How does a small protein get a grip on a surface where greasy side chains and the polar backbone of a strand lie among charged residues? That was the problem posed by this site on a molybdopterin guanine dinucleotide synthesis protein from Paracoccaceae. Every structure, and every gain, loss or tie, was computed rather than measured.

The target, possibly a single domain of that protein, had this sequence: MSAPDTVIMADWSARSGHSPARPTADAIWIAVARRDETTVTAYFRSRTGAEAALADLLDEECRAGRRVLLGVDFAFGYPAGFAGALTGTASARAVWAWLAARLEDGPDNRNSRFELADAINAALPGGGPFWGCPAARAARLGSLSATRPEGTVFAPHRRVERMLRERGGPGQAVKSVWQLYGAGAVGSQVLVGLPMLHRLAGRFGAALSVWPFEPVEAPVTLAEIYPAMIGPEVAGALAARPGQILDEVQMRLMAEAVLAAEEEGELDALLAAPCVPELAEEAWILGAVAPGRLRTLAGLSRTCR

The starting design was a minibinder of 74 residues: MDSRLEITLSIFIRWALEEAKPSPDGVYVLWSFDRDEALRVAARFPEVEVLAVRPSPSPSGKVAYVDFMRRKKR

Predicted starting complex, target first:
Amino acid sequence: MSAPDTVIMADWSARSGHSPARPTADAIWIAVARRDETTVTAYFRSRTGAEAALADLLDEECRAGRRVLLGVDFAFGYPAGFAGALTGTASARAVWAWLAARLEDGPDNRNSRFELADAINAALPGGGPFWGCPAARAARLGSLSATRPEGTVFAPHRRVERMLRERGGPGQAVKSVWQLYGAGAVGSQVLVGLPMLHRLAGRFGAALSVWPFEPVEAPVTLAEIYPAMIGPEVAGALAARPGQILDEVQMRLMAEAVLAAEEEGELDALLAAPCVPELAEEAWILGAVAPGRLRTLAGLSRTCR
Amino acid sequence: MDSRLEITLSIFIRWALEEAKPSPDGVYVLWSFDRDEALRVAARFPEVEVLAVRPSPSPSGKVAYVDFMRRKKR
């Protein structure tokens, strides 16, 4: 990959209303890191505002001739088999487009993710893989239960998630993309996030490459991140200076680690992924094949020192 | 001419103002390596009120968290 000048990291949120007026965890945070500058972070109450800010940041970087790595903290794909069953094409990008055409998501953060997941489950032969919703919705939705269904043909985890779980250590507790509600659920962010990735990719066209689906030759590289892989470094930073917000520290530290990887000549190692067919549907996670290198780089960050 | 950092802060503040339109009580957290630069950029937006300048984790003391919100209509 040609050296990025700017690293942007974004966390995402599936909240059905604006996050609180006072900044909080479990909300949208964006970090921007550049060589010889303080890392800047910002809190967003809405997906609409956050997406517009990302688009404007990328526009400005492209206009100025700078190269960008944009990391986003949710799954870029689903376990193999799902894309083909849903869209007829075994491609993660086909799922992005499919969801973008059907998800309702307004500037007040009201969104149709549970109704959409219910419709997907109803349409898939043998029942679909999604579960988890508030009890009041479960009573009205015929195909989306509050608990994990039995007998789905889709694997609970992607290949990269199985690797993290089996390897142990930081990031081993990665949750299933199918769970939409409940403690530790991450599936709702994917449903509301993939439409946003689709719109960004459409907006930037050939100026944006999605790792690992495409060669990382465009001015903008879009990559999935998983900050739990640097959890010990995040925990250390939080303990050293109380009063920080978890999600802000995660985005800032991830951005600084990836910028340091560029400075240390380690970025290609973090962008390594196995050459296997299911990655076209499932995606991969930045640094997952080199977790020790990622953690070492995170430890070099001013956030950790 | 605006620096890269000033342009980034302007983008963040602009979209913070747009988020506040449905709910004028929004609070947004921005921070930079130079507190004064963030405040100079914020001064370009008459709709923005600076609520707080909070110390950051930086040992230099030059970096701060700068909280913004949309001014209430009069």

The binder's first helix laid T8, I11 and F12 against a patch that included the target's V32, V40, F44 and L57. Elsewhere, the binder's P57 loop reached the target's R241 and Q244. Each trial made substitutions in the best binder so far, which I'll call the template.

Trial 1 changed S to V at position 56, which strengthened the predicted association relative to the start. This loop serine had no steady partner, whereas valine rested against the target's R241 and Q244, plausibly covering the carbon stretches of those polar side chains. The binder's P57 let go of target R241, while its W31 gained a backbone hydrogen bond with target T41. Valine entered the template.

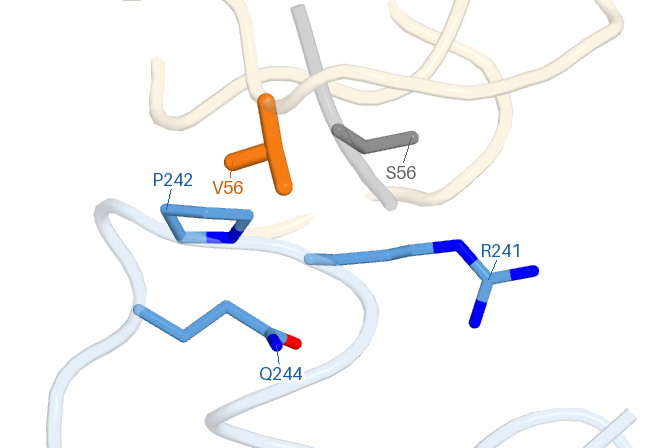
S to V at position 56, with the old side chain gray, the new one orange, and target R241, P242 and Q244 blue. In every panel, a dashed line is a polar contact in that particular model; the text follows the consensus of the predictions, so the two can differ.

In trial 2, the binder carrying D to N at position 34 showed about the same predicted affinity as the template. Both side chains only grazed the target's T38, so the charge on this loop residue seemed to matter little. The template kept aspartate.

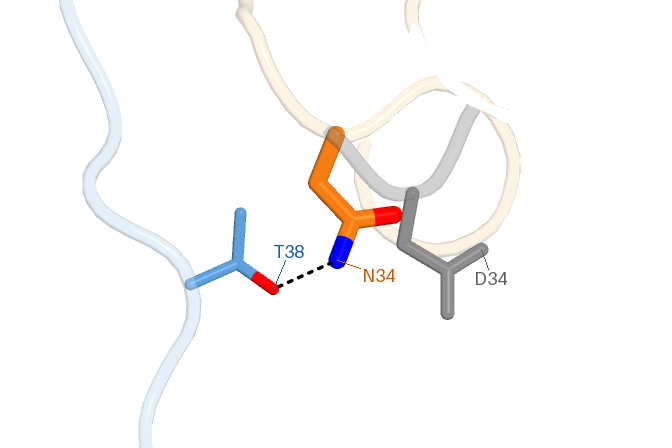
D to N at position 34, beside target T38.

Trial 3 combined L to S at position 5 with T to Y at position 8, and predicted binding suffered badly. In the template's first helix, L5 had leaned on target V40, while T8 fitted against target V32 and L57 and hydrogen-bonded to R34. The variant could not be placed reliably on the target. Tyrosine may have been too large for threonine's niche, but this trial could not separate the substitutions. Neither was kept.

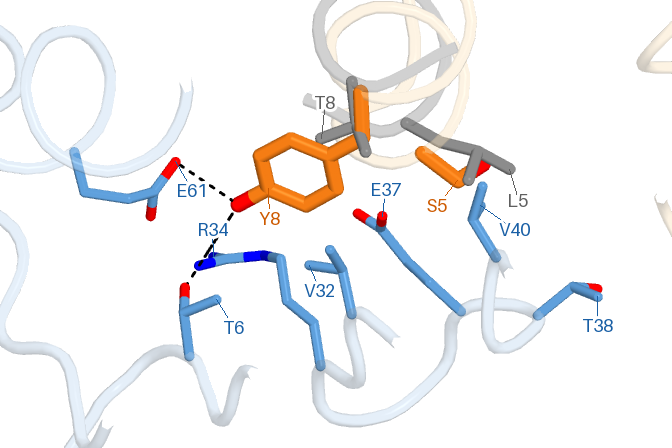
T to Y at position 8 and L to S at position 5, near target V32, R34, E37 and V40.

Trial 4, L to F at position 30, weakened the predicted association relative to the template. Either residue, on the binder's first strand, only brushed the target's T41 and A42. Farther away, binder P59 gained target A240, but V56 and Y65 lost target Q244, and Y65 lost its hydrogen bond to the target's I245 backbone. Perhaps the larger ring shifted how the sheet sat. Leucine stayed.

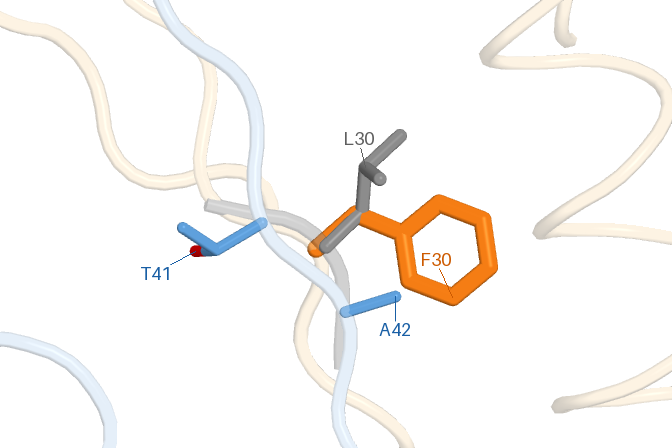
L to F at position 30, with target T41 and A42.

In trial 5, the binder carrying F to K at position 12 showed a large loss of predicted affinity. From the first helix, phenylalanine had nestled among the target's I30, V32, V40, T41, A42, F44 and L57. With lysine, no dependable arrangement of the complex emerged. Burying a charge in such a nonpolar pocket would probably cost it its water and offer little in return. The template was unchanged.

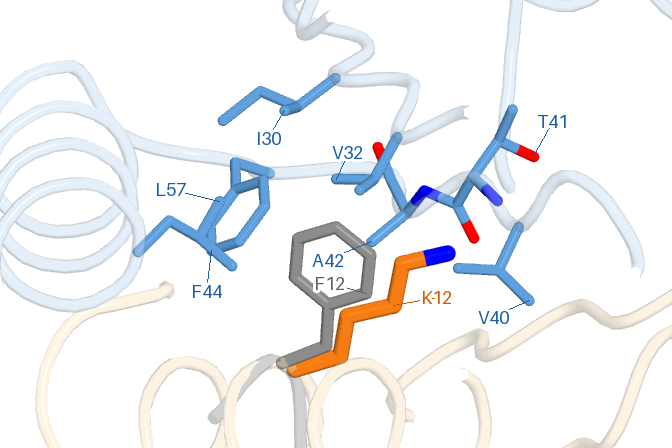
F to K at position 12, laid onto the template's pose among target I30, V32, V40, F44 and L57.

With trial 6, P to R at position 22, predicted binding improved. Proline, at the end of the first helix, had made no lasting contact, while arginine reached the target's P107. Binder P57 also regained its backbone hydrogen bond to target R241, though binder E19 lost target F44. Either the longer reach or the release of proline's backbone constraint could have helped. Arginine was carried forward.

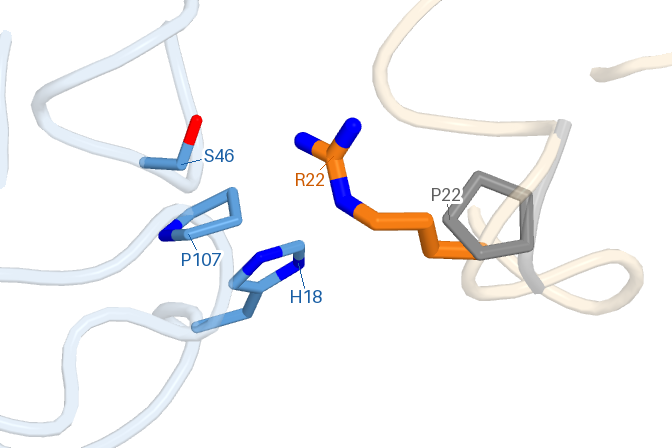
P to R at position 22, with target H18, S46 and P107.

Trial 7 paired W to Y at position 31 with V to I at position 48, and left the predicted association essentially unaltered. Tyrosine preserved the first strand's backbone bond to target T41 and its contacts with target E248 and R252, trading contact with Q244 for a hydrogen bond to R252. Position 48, on the second strand, had no steady target partner either way. The exchange looked even, and the template stood.

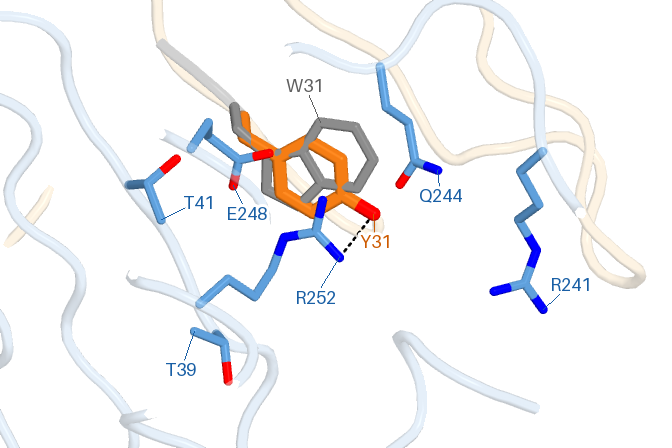
W to Y at position 31, among target T41, Q244, E248 and R252.

In trial 8, the binder carrying I to V at position 7 showed no real change in predicted affinity. Both helix residues lay against the target's E60, suggesting that isoleucine's extra carbon added little there. The substitution was not adopted.

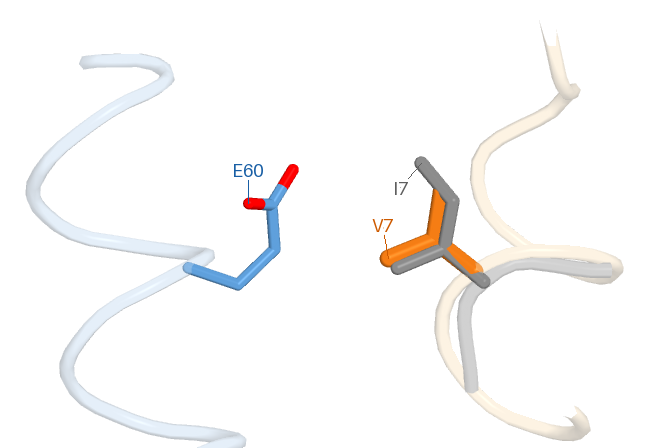
I to V at position 7, beside target E60.

Trial 9 brought I to K at position 7 together with I to W at position 11, and predicted binding suffered severely. You might expect lysine to pair with the target's E60, but it hardly reached it. Binder I11 had touched target A53, D56 and L57, whereas tryptophan kept only D56, and binder T8 lost target L57 too. The bulky ring may have propped the helix away, although neither substitution was tested alone. Both were discarded.

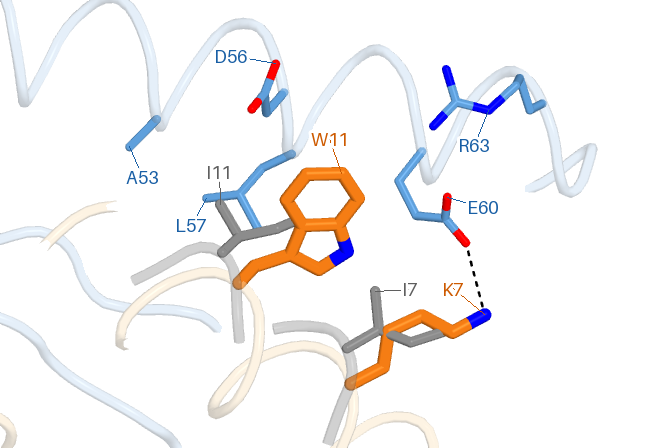
I to W at position 11 and I to K at position 7, with target A53, D56, L57 and E60.

Trial 10, Y to N at position 28, did not appreciably alter the predicted association. Tyrosine, on the first strand, had lain against the target's R45, which asparagine merely skimmed. Binder E19 regained target F44, while binder I11 lost target A53. A smaller polar residue apparently sufficed in this template, but tyrosine was retained.

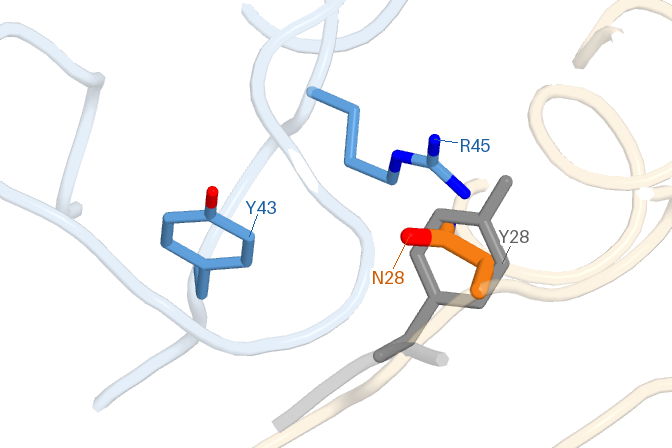
Y to N at position 28, with target Y43 and R45.

In trial 11, the binder carrying R to P at position 4 roughly matched the template's predicted affinity. Arginine had formed a salt bridge with target E37, but sat near the like charges of target R34 and R66. Proline, often comfortable at the start of a helix, removed both attraction and repulsion, and the binder's backbone gained hydrogen bonds to target R34 and E37. These effects may have cancelled. Arginine stayed.

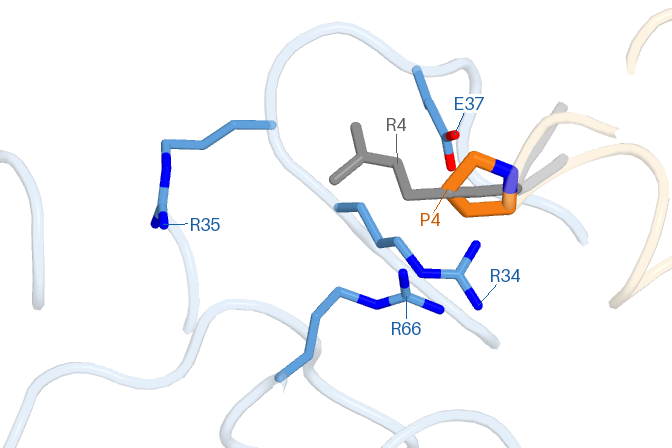
R to P at position 4, among target R34, E37 and R66.

With trial 12, F to H at position 33, predicted binding improved. This loop phenylalanine had touched the target's T38, T39, R252 and T303. Histidine kept only T38, while binder W15 settled against target D56. The contacts did not readily explain the gain, though a more polar residue may have suited these polar surroundings. Histidine joined the template.

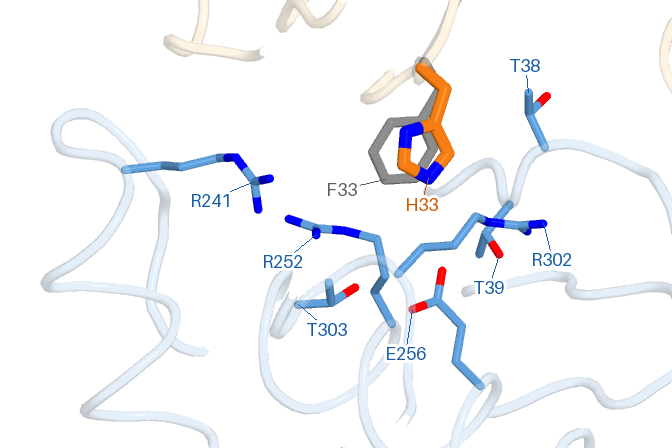
F to H at position 33, with target T38, T39, R252 and T303.

Trial 13 combined F to Y at position 12 with G to S at position 26, and greatly weakened the predicted association. Tyrosine hydrogen-bonded to the backbone of target I30 but lost V32 and T41. The loop serine bonded to target R45, and binder R14 lost its salt bridge with target D56. I suspect the pocket accommodated a hydroxyl poorly, but losing glycine's flexibility could also have hurt. Neither substitution was kept.

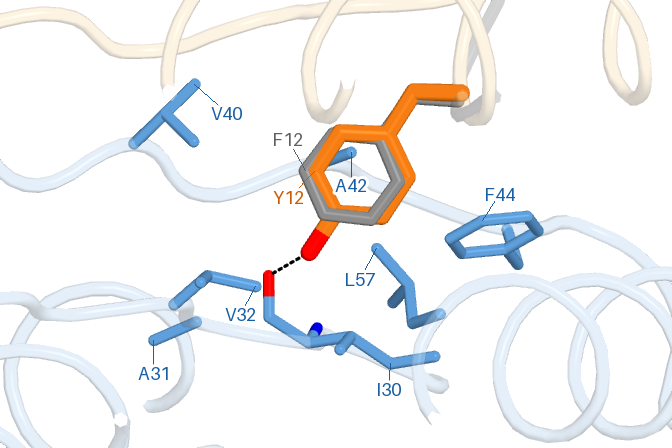
F to Y at position 12, among target I30, V32, V40, F44 and L57.

In trial 14, the binder carrying D to Y at position 25 showed a steep loss of predicted affinity. The loop aspartate had only a glancing contact with target A21, and tyrosine found no steady partner. Binder E19 stopped leaning on target S46, while binder D67 gained a salt bridge with target R22. These changes did not explain so large a drop; perhaps aspartate supported the loop's shape. It remained in place.

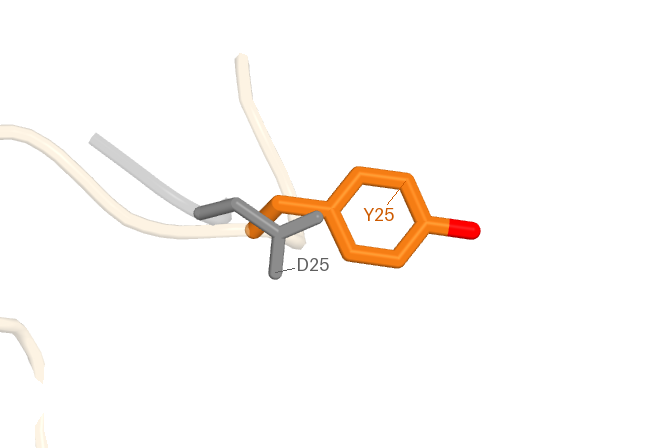
D to Y at position 25, with no target residue near enough to be drawn.

With trial 15, W to R at position 15, predicted binding was practically unaffected. Arginine covered the target's A52 and A53 as the helix tryptophan had, and replaced the hydrogen bond to target D56 with a salt bridge. However, the binder's R14 lost its own bridge to that aspartate, so one ion pair may simply have displaced another. The template kept tryptophan.

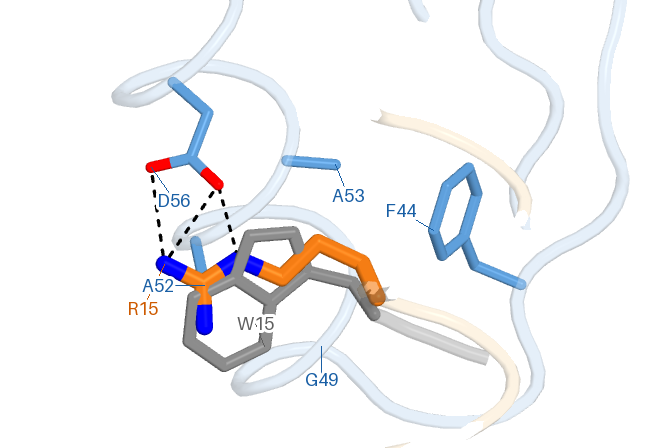
W to R at position 15, with target A52, A53 and D56.

Trial 16 paired L to S at position 5 with H to E at position 33, and strengthened the predicted association relative to the template. Serine gave up leucine's contact with target V40 and hydrogen-bonded to target E37 and T38. Neighbouring binder residues S3 and R4 also gained hydrogen bonds to that loop, though R4 lost its salt bridge there. Glutamate paired backbone to backbone with target T39 and formed a salt bridge with target R302, despite the like charge of target E256 nearby.

Both substitutions were kept, and neither could claim the credit alone. Serine's acceptability here did suggest that tyrosine had been the main trouble in trial 3.

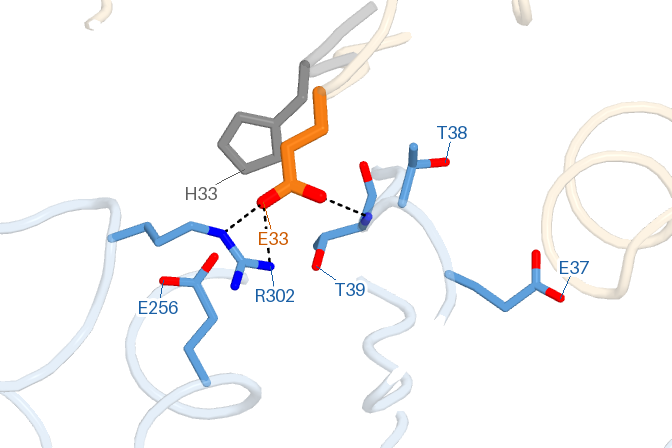
H to E at position 33, with target T38, T39, E256 and R302.

In trial 17, the binder carrying Y to A at position 28 showed a loss of predicted affinity. In this template, tyrosine both lay against target R45 and hydrogen-bonded to it. Alanine made no steady contact, and a new salt bridge from binder D25 to that arginine apparently did not compensate. Asparagine had been tolerated earlier, so either alanine offered too little or the position mattered more in this template. Tyrosine stayed.

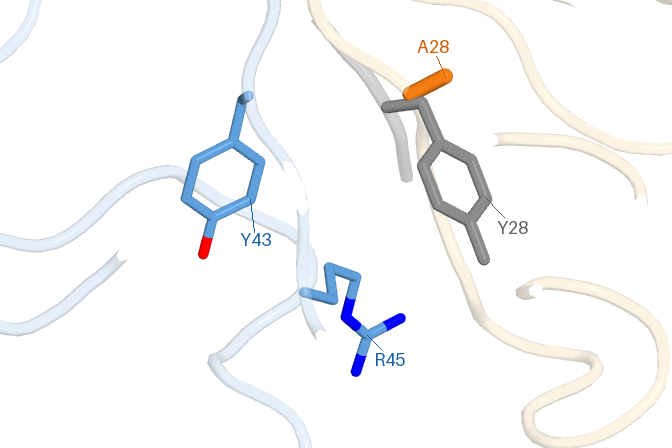
Y to A at position 28, with target Y43 and R45.

The best design in the series was therefore that of trial 16, predicted to bind far better than the start. It carried L to S at position 5, P to R at position 22, F to E at position 33 by way of histidine, and S to V at position 56.

Its sequence was: MDSRSEITLSIFIRWALEEAKRSPDGVYVLWSEDRDEALRVAARFPEVEVLAVRPVPSPSGKVAYVDFMRRKKR

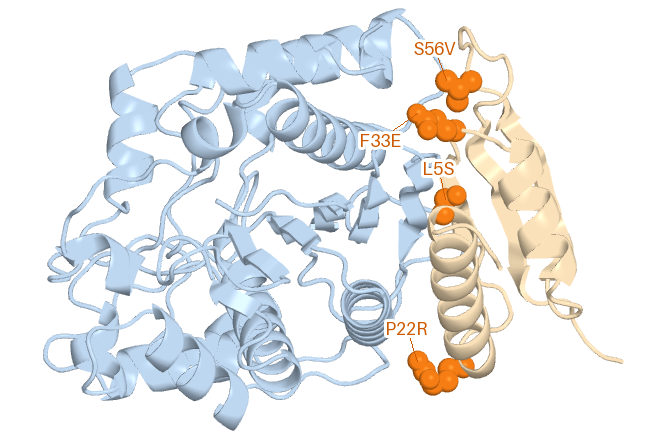
The whole final complex, with the target pale blue, the binder pale orange, and side chains that differ from the start as orange spheres.

So what did this target want from a binder? The predictions favored a helix with phenylalanine at position 12 in the nonpolar pocket, supported by compact T8 and I11. Beside it, they favored a strand and loop whose backbone at positions 29, 31 and 33 paired with the target's Y43, T41 and T39.

Around that core, they favored valine at 56 against target R241 and Q244, and serine at 5 together with glutamate at 33, supplying hydrogen bonds and a partner for target R302. Arginine was preferred to proline at 22, although its target contact did not persist in the final model. Position 28 did best with a side chain able to reach target R45, while binder positions 4, 7, 15, 31 and 34 each tolerated an alternative.

The predictions argued against lysine at 12, phenylalanine at 30, tyrosine at 25 and alanine at 28. Less certainly, because these came in paired substitutions, they also argued against a hydroxyl on the ring at 12 and bulky aromatic side chains at 8 or 11.